# Reading a Binder Against a META Domain-Containing Protein

## The two sequences and the site

The target is a META domain-containing protein from Sphingobacteriaceae, and the binder is a minibinder of 81 residues.

Target sequence: MKIYLLLCLFALTSCNAVQHTADIPKLGESNWKLVAIEQKPVNFGDRAFLKFDEKEHKVSGKAVCNSFSSDYEMSGQKITFSGIISTKMYCEGIMDDENQIITQFQKTNRYEVKSDKLYLYAEGKLAMTFKR

Starting binder sequence: DTLLDRLPELVKFAVRSARENKRPVLAVAEVEDRVFIAEVGPEGKILALFDNGSPVNFRMLSDNRVRLEFDGKTYEFELPQ

Predicted complex (target, then binder):
């Protein structure tokens, strides 16, 4: 059962009356701002984010300087990204960060949503953390 | 999602990026064992398309409509405004 229902009612059974969430967290309600790469906090402002289109099963965003988009598929807590399209501009001073973001994105195979955080995992390790 | 849809999607993405940023754009799509590249000028003019380094033929039918030939097939689509 979702912990969110329990938070609503302090383990009261009436939290189970929230019927709007199924087994899949809703990702498309807001932009997800990047706040960490692996364990390292980052702050790129509006230049690093994800936005999910749940109807088209597409995600788009920015990896600091370059924009990208991808198809995604979800099953349980698995998520995979495919068909990645990105711009390839050179932006002085940030290309290592951008390359790391794209690399971690490509390797992502699991996700978790807790409260206002989205965690992406690659190869069993925390890859990136986003906040809405 | 399929290989056949990826190059038109790349072109639309690159044109949109170039127009929004008012800068030339090089965009890349990697799918399976293929790498597609689109070069687009600062106002969204398609300059060149590549499939694993080989040029892809294309023709503008109007200001915002393009025809391209890929894997023996013809694709026509509208570019984003």
């Amino acid at each position: 059962m979702k912990i969110y229902l329990l938070l609503c009612l302090f383990a009261l059974t009436s939290c189970n009356a929230v019927q709007h969430t199924a087994d899949i967290p809703k990702l498309g309600e807001s932009n997800w701002k990047l706040v960490a790469i692996e364990q390292k906090p980052v702050n790129f402002g509006d230049r690093a984010f994800l936005k999910f289109d749940e109807k088209e099963h597409k995600v788009s965003g920015k990896a600091v300087c370059n924009s990208f988009s991808s198809d995604y598929e979800m099953s349980g807590q698995k998520i995979t990204f495919s068909g990645i399209i990105s711009t390839k501009m050179y932006c002085e001073g940030i290309m290592d960060d951008e390359n790391q973001i794209i690399t971690q994105f490509q390797k992502t195979n699991r996700y978790e949503v807790k409260s206002d955080k989205l965690y992406l995992y690659a190869e069993g390790k925390l890859a990136m953390t986003f906040k809405r | 999602d399929t290989l056949l849809d990826r190059l038109p999607e790349l072109v639309k993405f690159a044109v949109r990026s170039a127009r929004e940023n008012k800068r030339p754009v090089l965009a890349v799509a990697e799918v399976e064992d293929r790498v597609f590249i689109a070069e687009v000028g600062p106002e969204g003019k398609i300059l060149a398309l590549f499939d694993n380094g080989s040029p892809v033929n294309f023709r503008m039918l109007s200001d915002n409509r393009v025809r391209l030939e890929f894997d023996g097939k013809t694709y026509e689509f509208e570019l984003p405004q």

Take every statement about binding here as a prediction, since the structures and the outcomes alike are computed, not measured.

The site centers on a target strand running from Gly83 to Thr87, followed by Lys88 and Met89 in a loop. Nearby strands add the target's Lys58, Ser67, Phe68, Ser69 and Asp71. The binder meets this surface with two elements. Its helix 1 brings Arg6, Glu9, Leu10 and Phe13, and its strand 1 runs alongside the target strand, with the backbones of Leu26 and Val28 bonding to those of the target's Lys88 and Ser86. The starting design is the first parent sequence. Each candidate changes the current parent, and a candidate predicted to bind better becomes the next one.

## The charged start of helix 1

Does the replacement Asp5 to Arg bring about stronger binding than that of the parent sequence? No; predicted binding is about the same, and the parent stays. Residue 5 sits near the start of the binder's helix 1. Neither the old Asp nor the new Arg holds a steady contact with the target, so even a full reversal of charge has little to act on here.

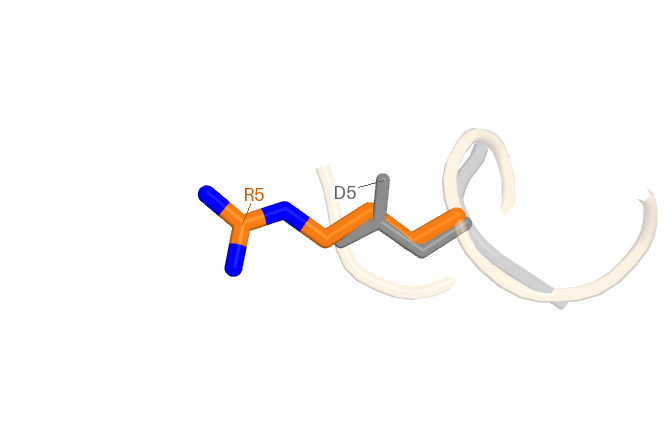
Asp5 to Arg on the binder, with the old side chain in gray and the new one in orange; no target residue, which would be blue, is close enough to be drawn. Dashes in these pictures mark polar contacts in a single prediction; the description keeps to bonds found in a majority of the models.

Is the pair Asp5 to Arg and Arg6 to Lys an upgrade? Yes, a predicted upgrade, and this candidate becomes the parent sequence. Arg5 still finds no steady partner. At position 6, both Arg and Lys form a salt bridge with the target's Asp71, despite the like charge of Lys58 nearby. Lys gives up the packing on Ile85 but adds a side-chain hydrogen bond to the backbone of Gly83. That bond may explain the gain, since Asp5 to Arg alone changes little.

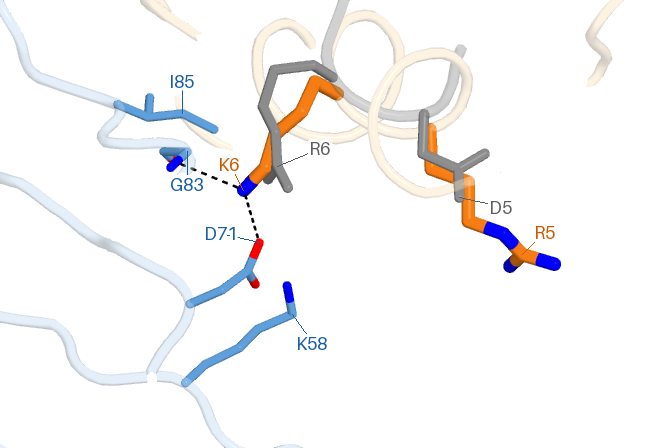
Arg6 to Lys and Asp5 to Arg, with the target's Lys58, Asp71, Gly83 and Ile85.

## The middle of strand 1

Is the pair Ala29 to Lys and Val31 to Ile likely to strengthen binding? No, it probably weakens it severely, and the parent stays. Both residues lie on the binder's strand 1, where Ala29 packs against the target's Ile85 and Val31 against Gly83. The modelled complex is now too uncertain for its new contacts to be read. A charged Lys beside greasy Ile85 is a plausible culprit, though the two replacements are not separated.

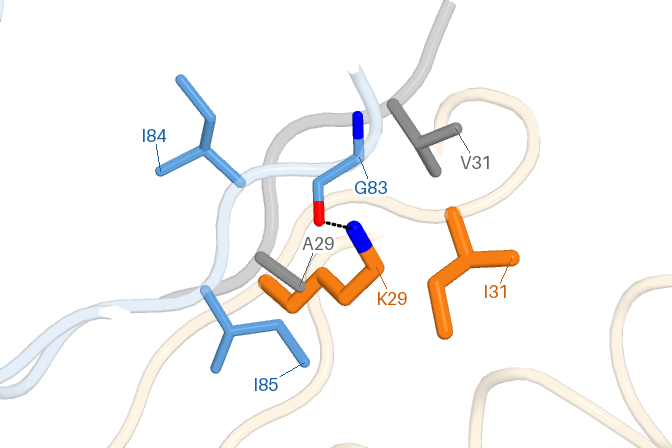
Ala29 to Lys and Val31 to Ile, with the target's Gly83, Ile84 and Ile85.

Does the pair Leu26 to Tyr and Glu30 to Tyr cost us anything in binding to the target? No cost; predicted binding holds at about the same level, and the parent stays. Both positions are on strand 1, and both keep their backbone hydrogen bonds, 26 with the target's Lys88 and 30 with Ile84. The new rings add packing on those same two residues, and Tyr30 gains a backbone bond with Gly83. The contacts do not show why these additions bring no benefit.

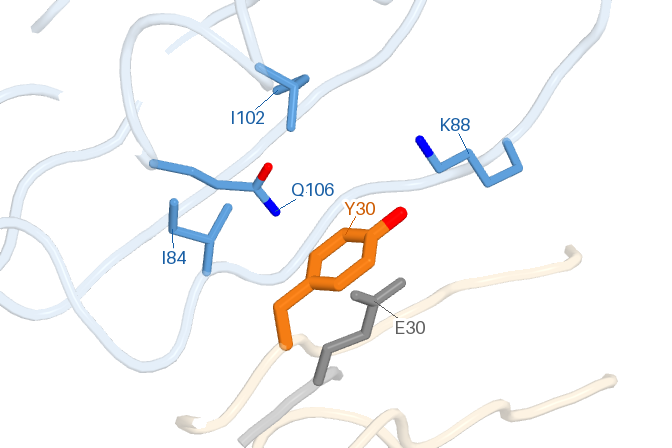
Glu30 to Tyr, with the target's Ile84, Lys88, Ile102 and Gln106.

Could you kindly advise me whether Ala29 to Gly with Val31 to Pro weakens or strengthens the grip of this binder on the target? It weakens it, by a large predicted margin, and the parent stays. The parent's packing on the target's Ile85 and Gly83 can no longer be traced in a dependable model. Gly has no side chain to offer Ile85, and Pro generally suits a strand poorly; either could contribute.

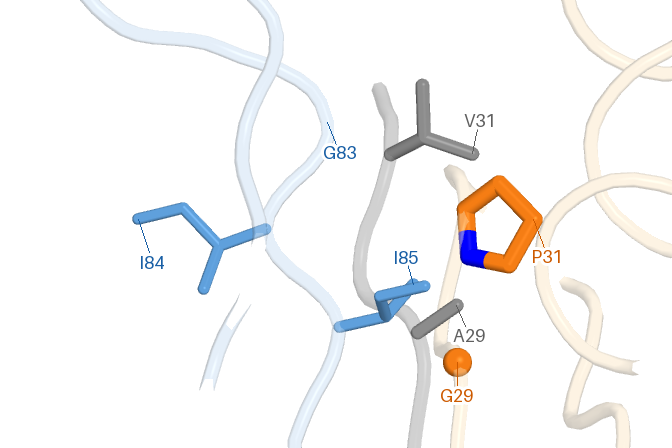
Ala29 to Gly and Val31 to Pro, with the target's Gly83, Ile84 and Ile85.

Is binding to the target enhanced by the variant carrying Ala27 to Thr and Ala29 to Tyr? No, it is greatly diminished in the prediction, and the parent stays. Ala27, also on strand 1, only grazes the target's Ser86 and Thr87, while Ala29 packs on Ile85. Both replacements are larger, and the modelled interface becomes unreliable. Crowding is a reasonable inference, but which side chain causes it remains open.

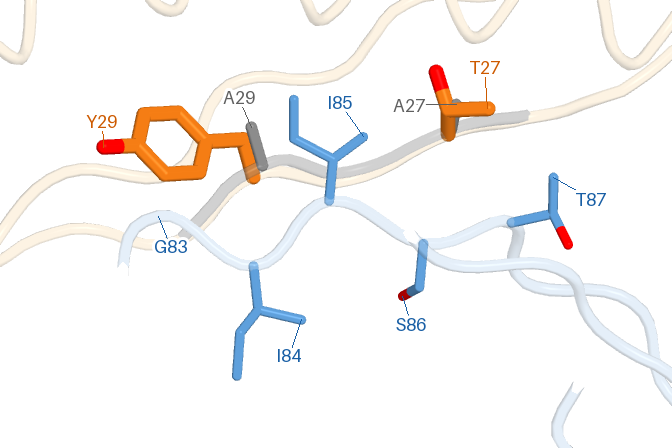
Ala29 to Tyr and Ala27 to Thr, with the target's Gly83, Ile84, Ile85, Ser86 and Thr87.

## Where helix and strand share the target

Does the pair Leu10 to Ile and Glu30 to Ala bring about stronger binding than that of the parent sequence? No, predicted binding weakens, and the parent stays. On helix 1, Ile10 still packs on the target's Ile85, as Leu10 does. On strand 1, Ala30 loses the steady backbone hydrogen bond with Ile84, while the binder's Arg23 picks up packing on Met89. The lost bond may matter, but the pair does not prove it.

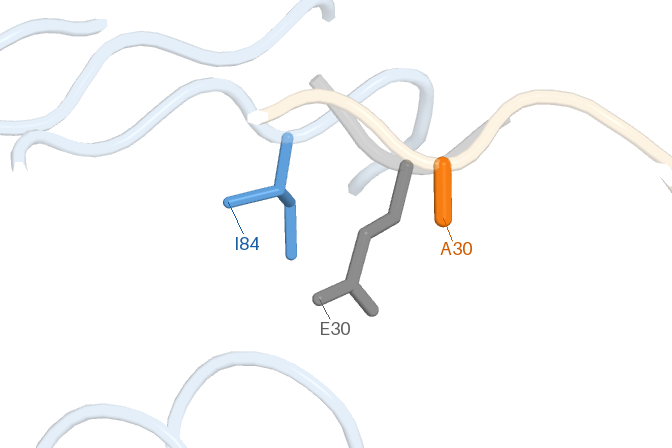
Glu30 to Ala, with the target's Ile84.

Is the pair Leu26 to Thr and Asn57 to Pro an upgrade? No, more of a sidegrade in the prediction, and the parent stays. Thr26 keeps the backbone hydrogen bond with the target's Lys88. Residue 57, in a binder loop, has no steady target contact before or after. Arg5 now reaches the target's Asp71 in a salt bridge, but it also sits near the like charge of Lys58, which may offset some of the benefit.

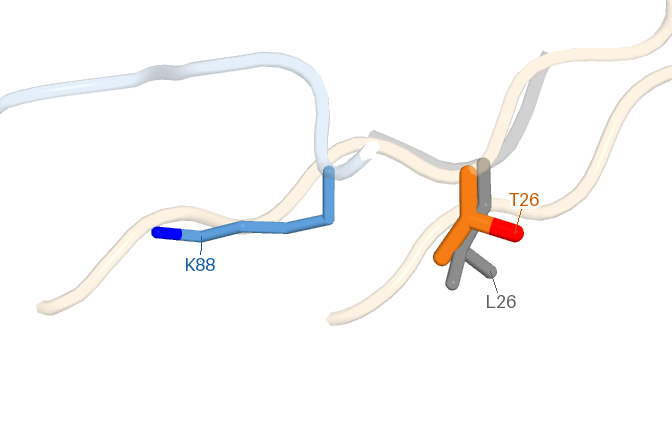
Leu26 to Thr, with the target's Lys88.

Is Ala29 to Val likely to strengthen binding? Yes, likely, and this candidate becomes the parent sequence. Val29 keeps the packing on the target's Ile85 and extends it to Gly83, so a modest, greasy side chain seems to suit this spot on strand 1. Elsewhere, Arg5 gains a salt bridge with Asp71, and Lys6 packs on Ile85. The backbone bond between the binder's Glu30 and Ile84 disappears, so losing it does not by itself rule out a better prediction.

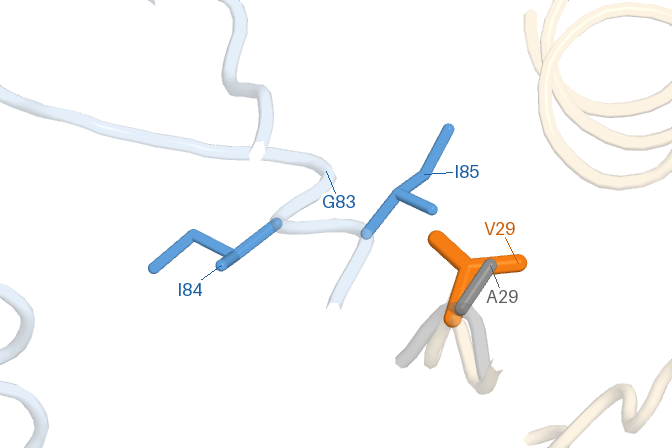
Ala29 to Val, with the target's Gly83, Ile84 and Ile85.

Does Ala27 to Val cost us anything in binding to the target? Yes, much of the predicted binding is lost, and the parent stays. Two places along the same strand, Ala27 only grazes the target's Ser86 and Thr87. With Val there, the model no longer gives a trustworthy interface. The likely reason is size: this position may lack room for the extra bulk.

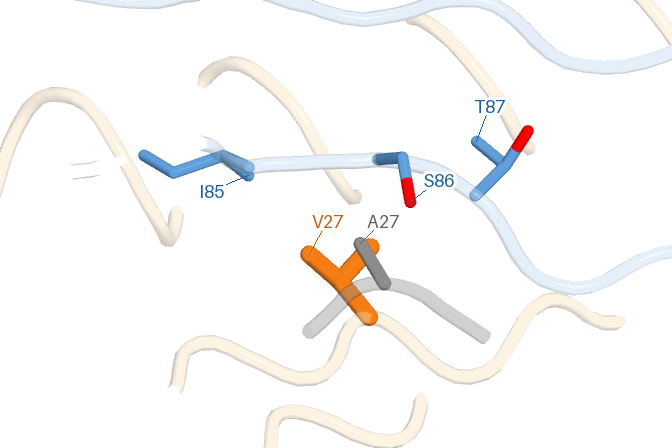
Ala27 to Val, with the target's Ile85, Ser86 and Thr87.

Could you kindly advise me whether Lys6 to Asn with Val28 to His weakens or strengthens the grip of this binder on the target? It weakens it, again by a large predicted margin, and the parent stays. On strand 1, His28 keeps the backbone bond with the target's Ser86 and the packing on Lys88, and adds another hydrogen bond to Ser86. On helix 1, Asn6 merely grazes Gly83. Having no charge, it cannot replace the salt bridge of Lys6 with Asp71, which is the more visible loss, though the pair leaves the cause unproven.

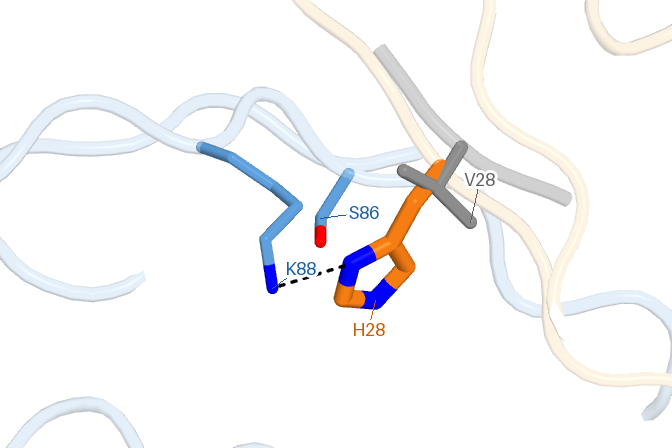
Val28 to His, with the target's Ser86 and Lys88.

## The edge of strand 1 and the facing helix

Is binding to the target enhanced by the Leu26 to His variant? No, it is essentially unaltered in the prediction, and the parent stays. His26 keeps both the backbone hydrogen bond with the target's Lys88 and the packing on it. With the same contacts in place, a similar result is unsurprising.

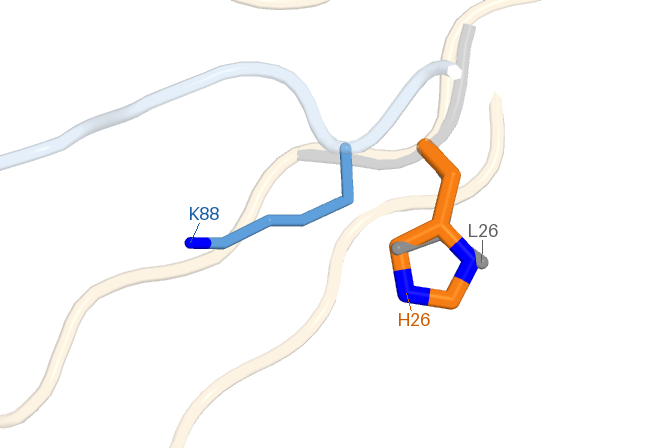
Leu26 to His, with the target's Lys88.

Does the pair Leu26 to Thr and Glu32 to Arg bring about stronger binding than that of the parent sequence? No; predicted binding is about equal, and the parent stays. Thr26 gives up Leu26's packing on the target's Lys88 but retains the backbone bond. Residue 32, in a loop beyond the strand, has no steady target contact with either side chain. The packing lost at 26 appears to be worth little.

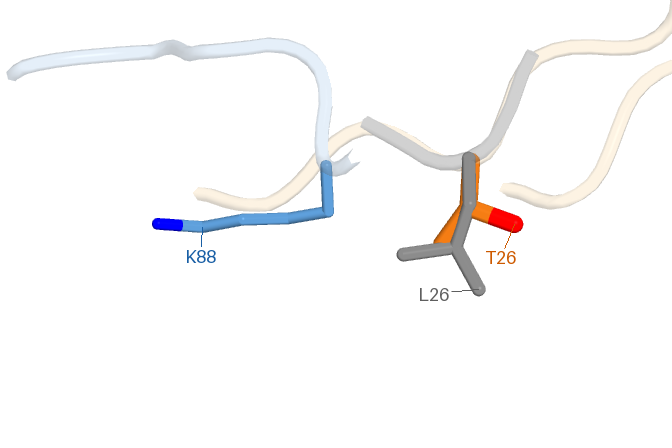
Leu26 to Thr, with the target's Lys88.

Is the pair Arg5 to Lys and Ser17 to Arg an upgrade? No, a steep predicted downgrade, and the parent stays. Both residues are on helix 1. Arg5 forms a salt bridge with the target's Asp71, and Ser17 lightly touches Thr87. The new contacts cannot be read with confidence. Lys keeps the positive charge at 5, so the bulky, charged Arg at 17 is perhaps the likelier problem, but the pair does not settle it.

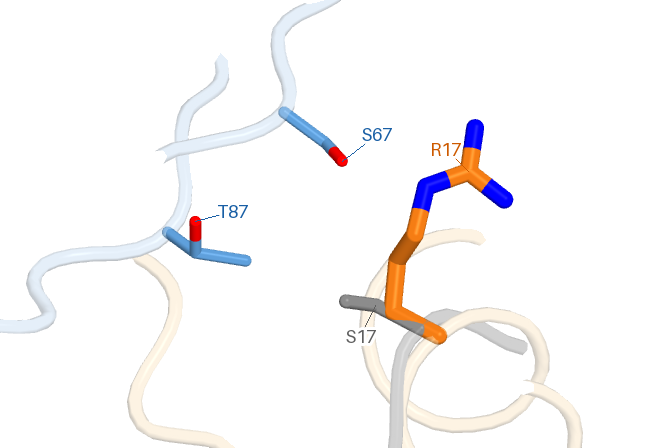
Ser17 to Arg, with the target's Ser67 and Thr87.

## The loop before the strand, and beyond

Is the pair Arg23 to Ile and Leu26 to Thr likely to strengthen binding? Yes, likely, and this candidate becomes the parent sequence. Residue 23 lies in the loop just before strand 1. Arg23 only brushes the target's Met89, whereas Ile23 packs on it, a natural match of two nonpolar side chains. Thr26 again keeps just its backbone bond with Lys88. Ile23 is the probable source of the gain, though it is not tested alone.

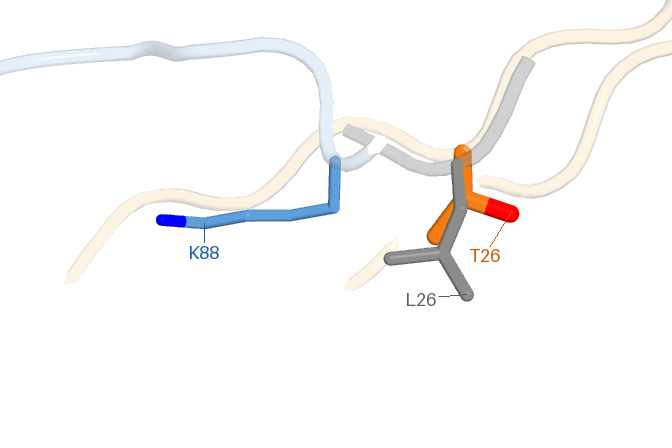
Leu26 to Thr, with the target's Lys88.

Does the pair Asn21 to Gln and Phe58 to Ala cost us anything in binding to the target? No cost; predicted binding holds at about the same level, and the parent stays. Gln21, on helix 1, gains only a faint touch on the target's Met89. Residue 58, on the binder's strand 5, has no steady target contact before or after. So little changes at the interface that a similar prediction makes sense.

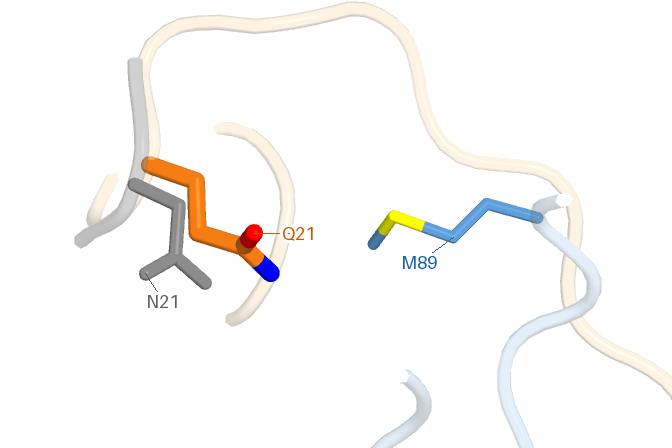
Asn21 to Gln, with the target's Met89.

Could you kindly advise me whether Glu32 to Arg with Arg34 to His weakens or strengthens the grip of this binder on the target? Neither; the predicted grip is essentially unchanged, and the parent stays. Residue 32 is in a loop and residue 34 on strand 2. Neither has a steady target contact in either form, so the altered charges probably lie too far away to matter much.

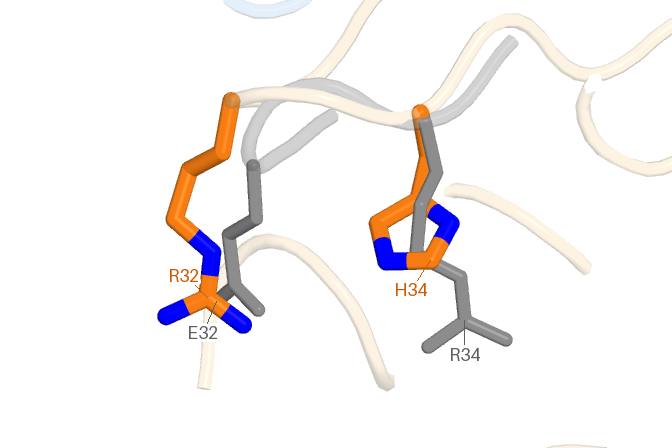
Glu32 to Arg and Arg34 to His; no target residue is close enough to be drawn.

Is binding to the target enhanced by the variant carrying Glu9 to Gly and Phe13 to Met? No, it is greatly diminished in the prediction, and the parent stays. On helix 1, Glu9 forms a salt bridge with the target's Lys58, and Phe13 packs broadly over Ser67, Phe68, Ser69, Ile85, Ser86 and Thr87. Gly cannot carry the charge, and Met has no aromatic ring. Either loss may contribute, but the new model is too uncertain to divide the blame.

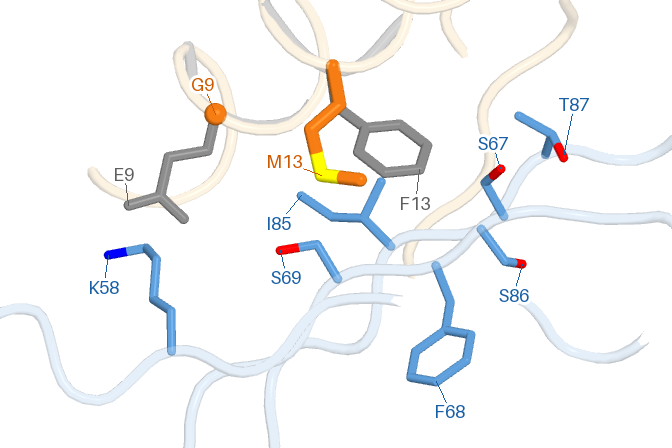
Phe13 to Met and Glu9 to Gly, laid onto the earlier design's placement, with the target's Lys58, Ser67, Phe68, Ser69, Ile85, Ser86 and Thr87.

## The best design and what the target wants

The overall best is the parent that carries Asp5 to Arg, Arg6 to Lys, Arg23 to Ile, Leu26 to Thr and Ala29 to Val. It is predicted to bind far better than the starting design.

Best binder sequence: DTLLRKLPELVKFAVRSARENKIPVTAVVEVEDRVFIAEVGPEGKILALFDNGSPVNFRMLSDNRVRLEFDGKTYEFELPQ

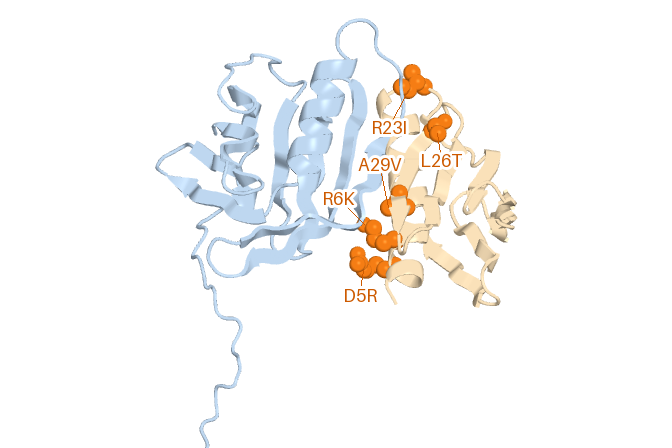
The whole final complex, with the target in pale blue, the binder in pale orange, and the side chains that differ from the start as orange spheres.

The predictions favor a binder whose helix 1 matches charge with charge. Lys6 answers the target's Asp71 and Gly83, and Glu9 answers Lys58. Arg5 also reaches Asp71 in the best design, though its own share of the gain is unclear. Further along the helix, Leu10 and the broad aromatic Phe13 cover the greasy ground around Ile85 and Phe68. Phe13 looks worth keeping, although it is only tested together with Glu9.

On strand 1, the predictions favor Val at 29, against Ile85 and Gly83. Lys, Gly and Tyr there all appear in much weaker candidates, each alongside a second replacement. Position 27 is best kept as small as Ala, because Val alone is predicted to be very costly. Position 26 is forgiving: Leu, Tyr, His and Thr all keep the backbone bond with Lys88, and none shows a clear effect of its own. Just before the strand, a nonpolar side chain such as Ile23 suits Met89.

What to avoid, then, is extra bulk at 27, an uncharged residue at 6 and, more tentatively, a large charged one at 17. Replacements that never reach the target, as at 32, 34 and 57, offer little prospect of a gain.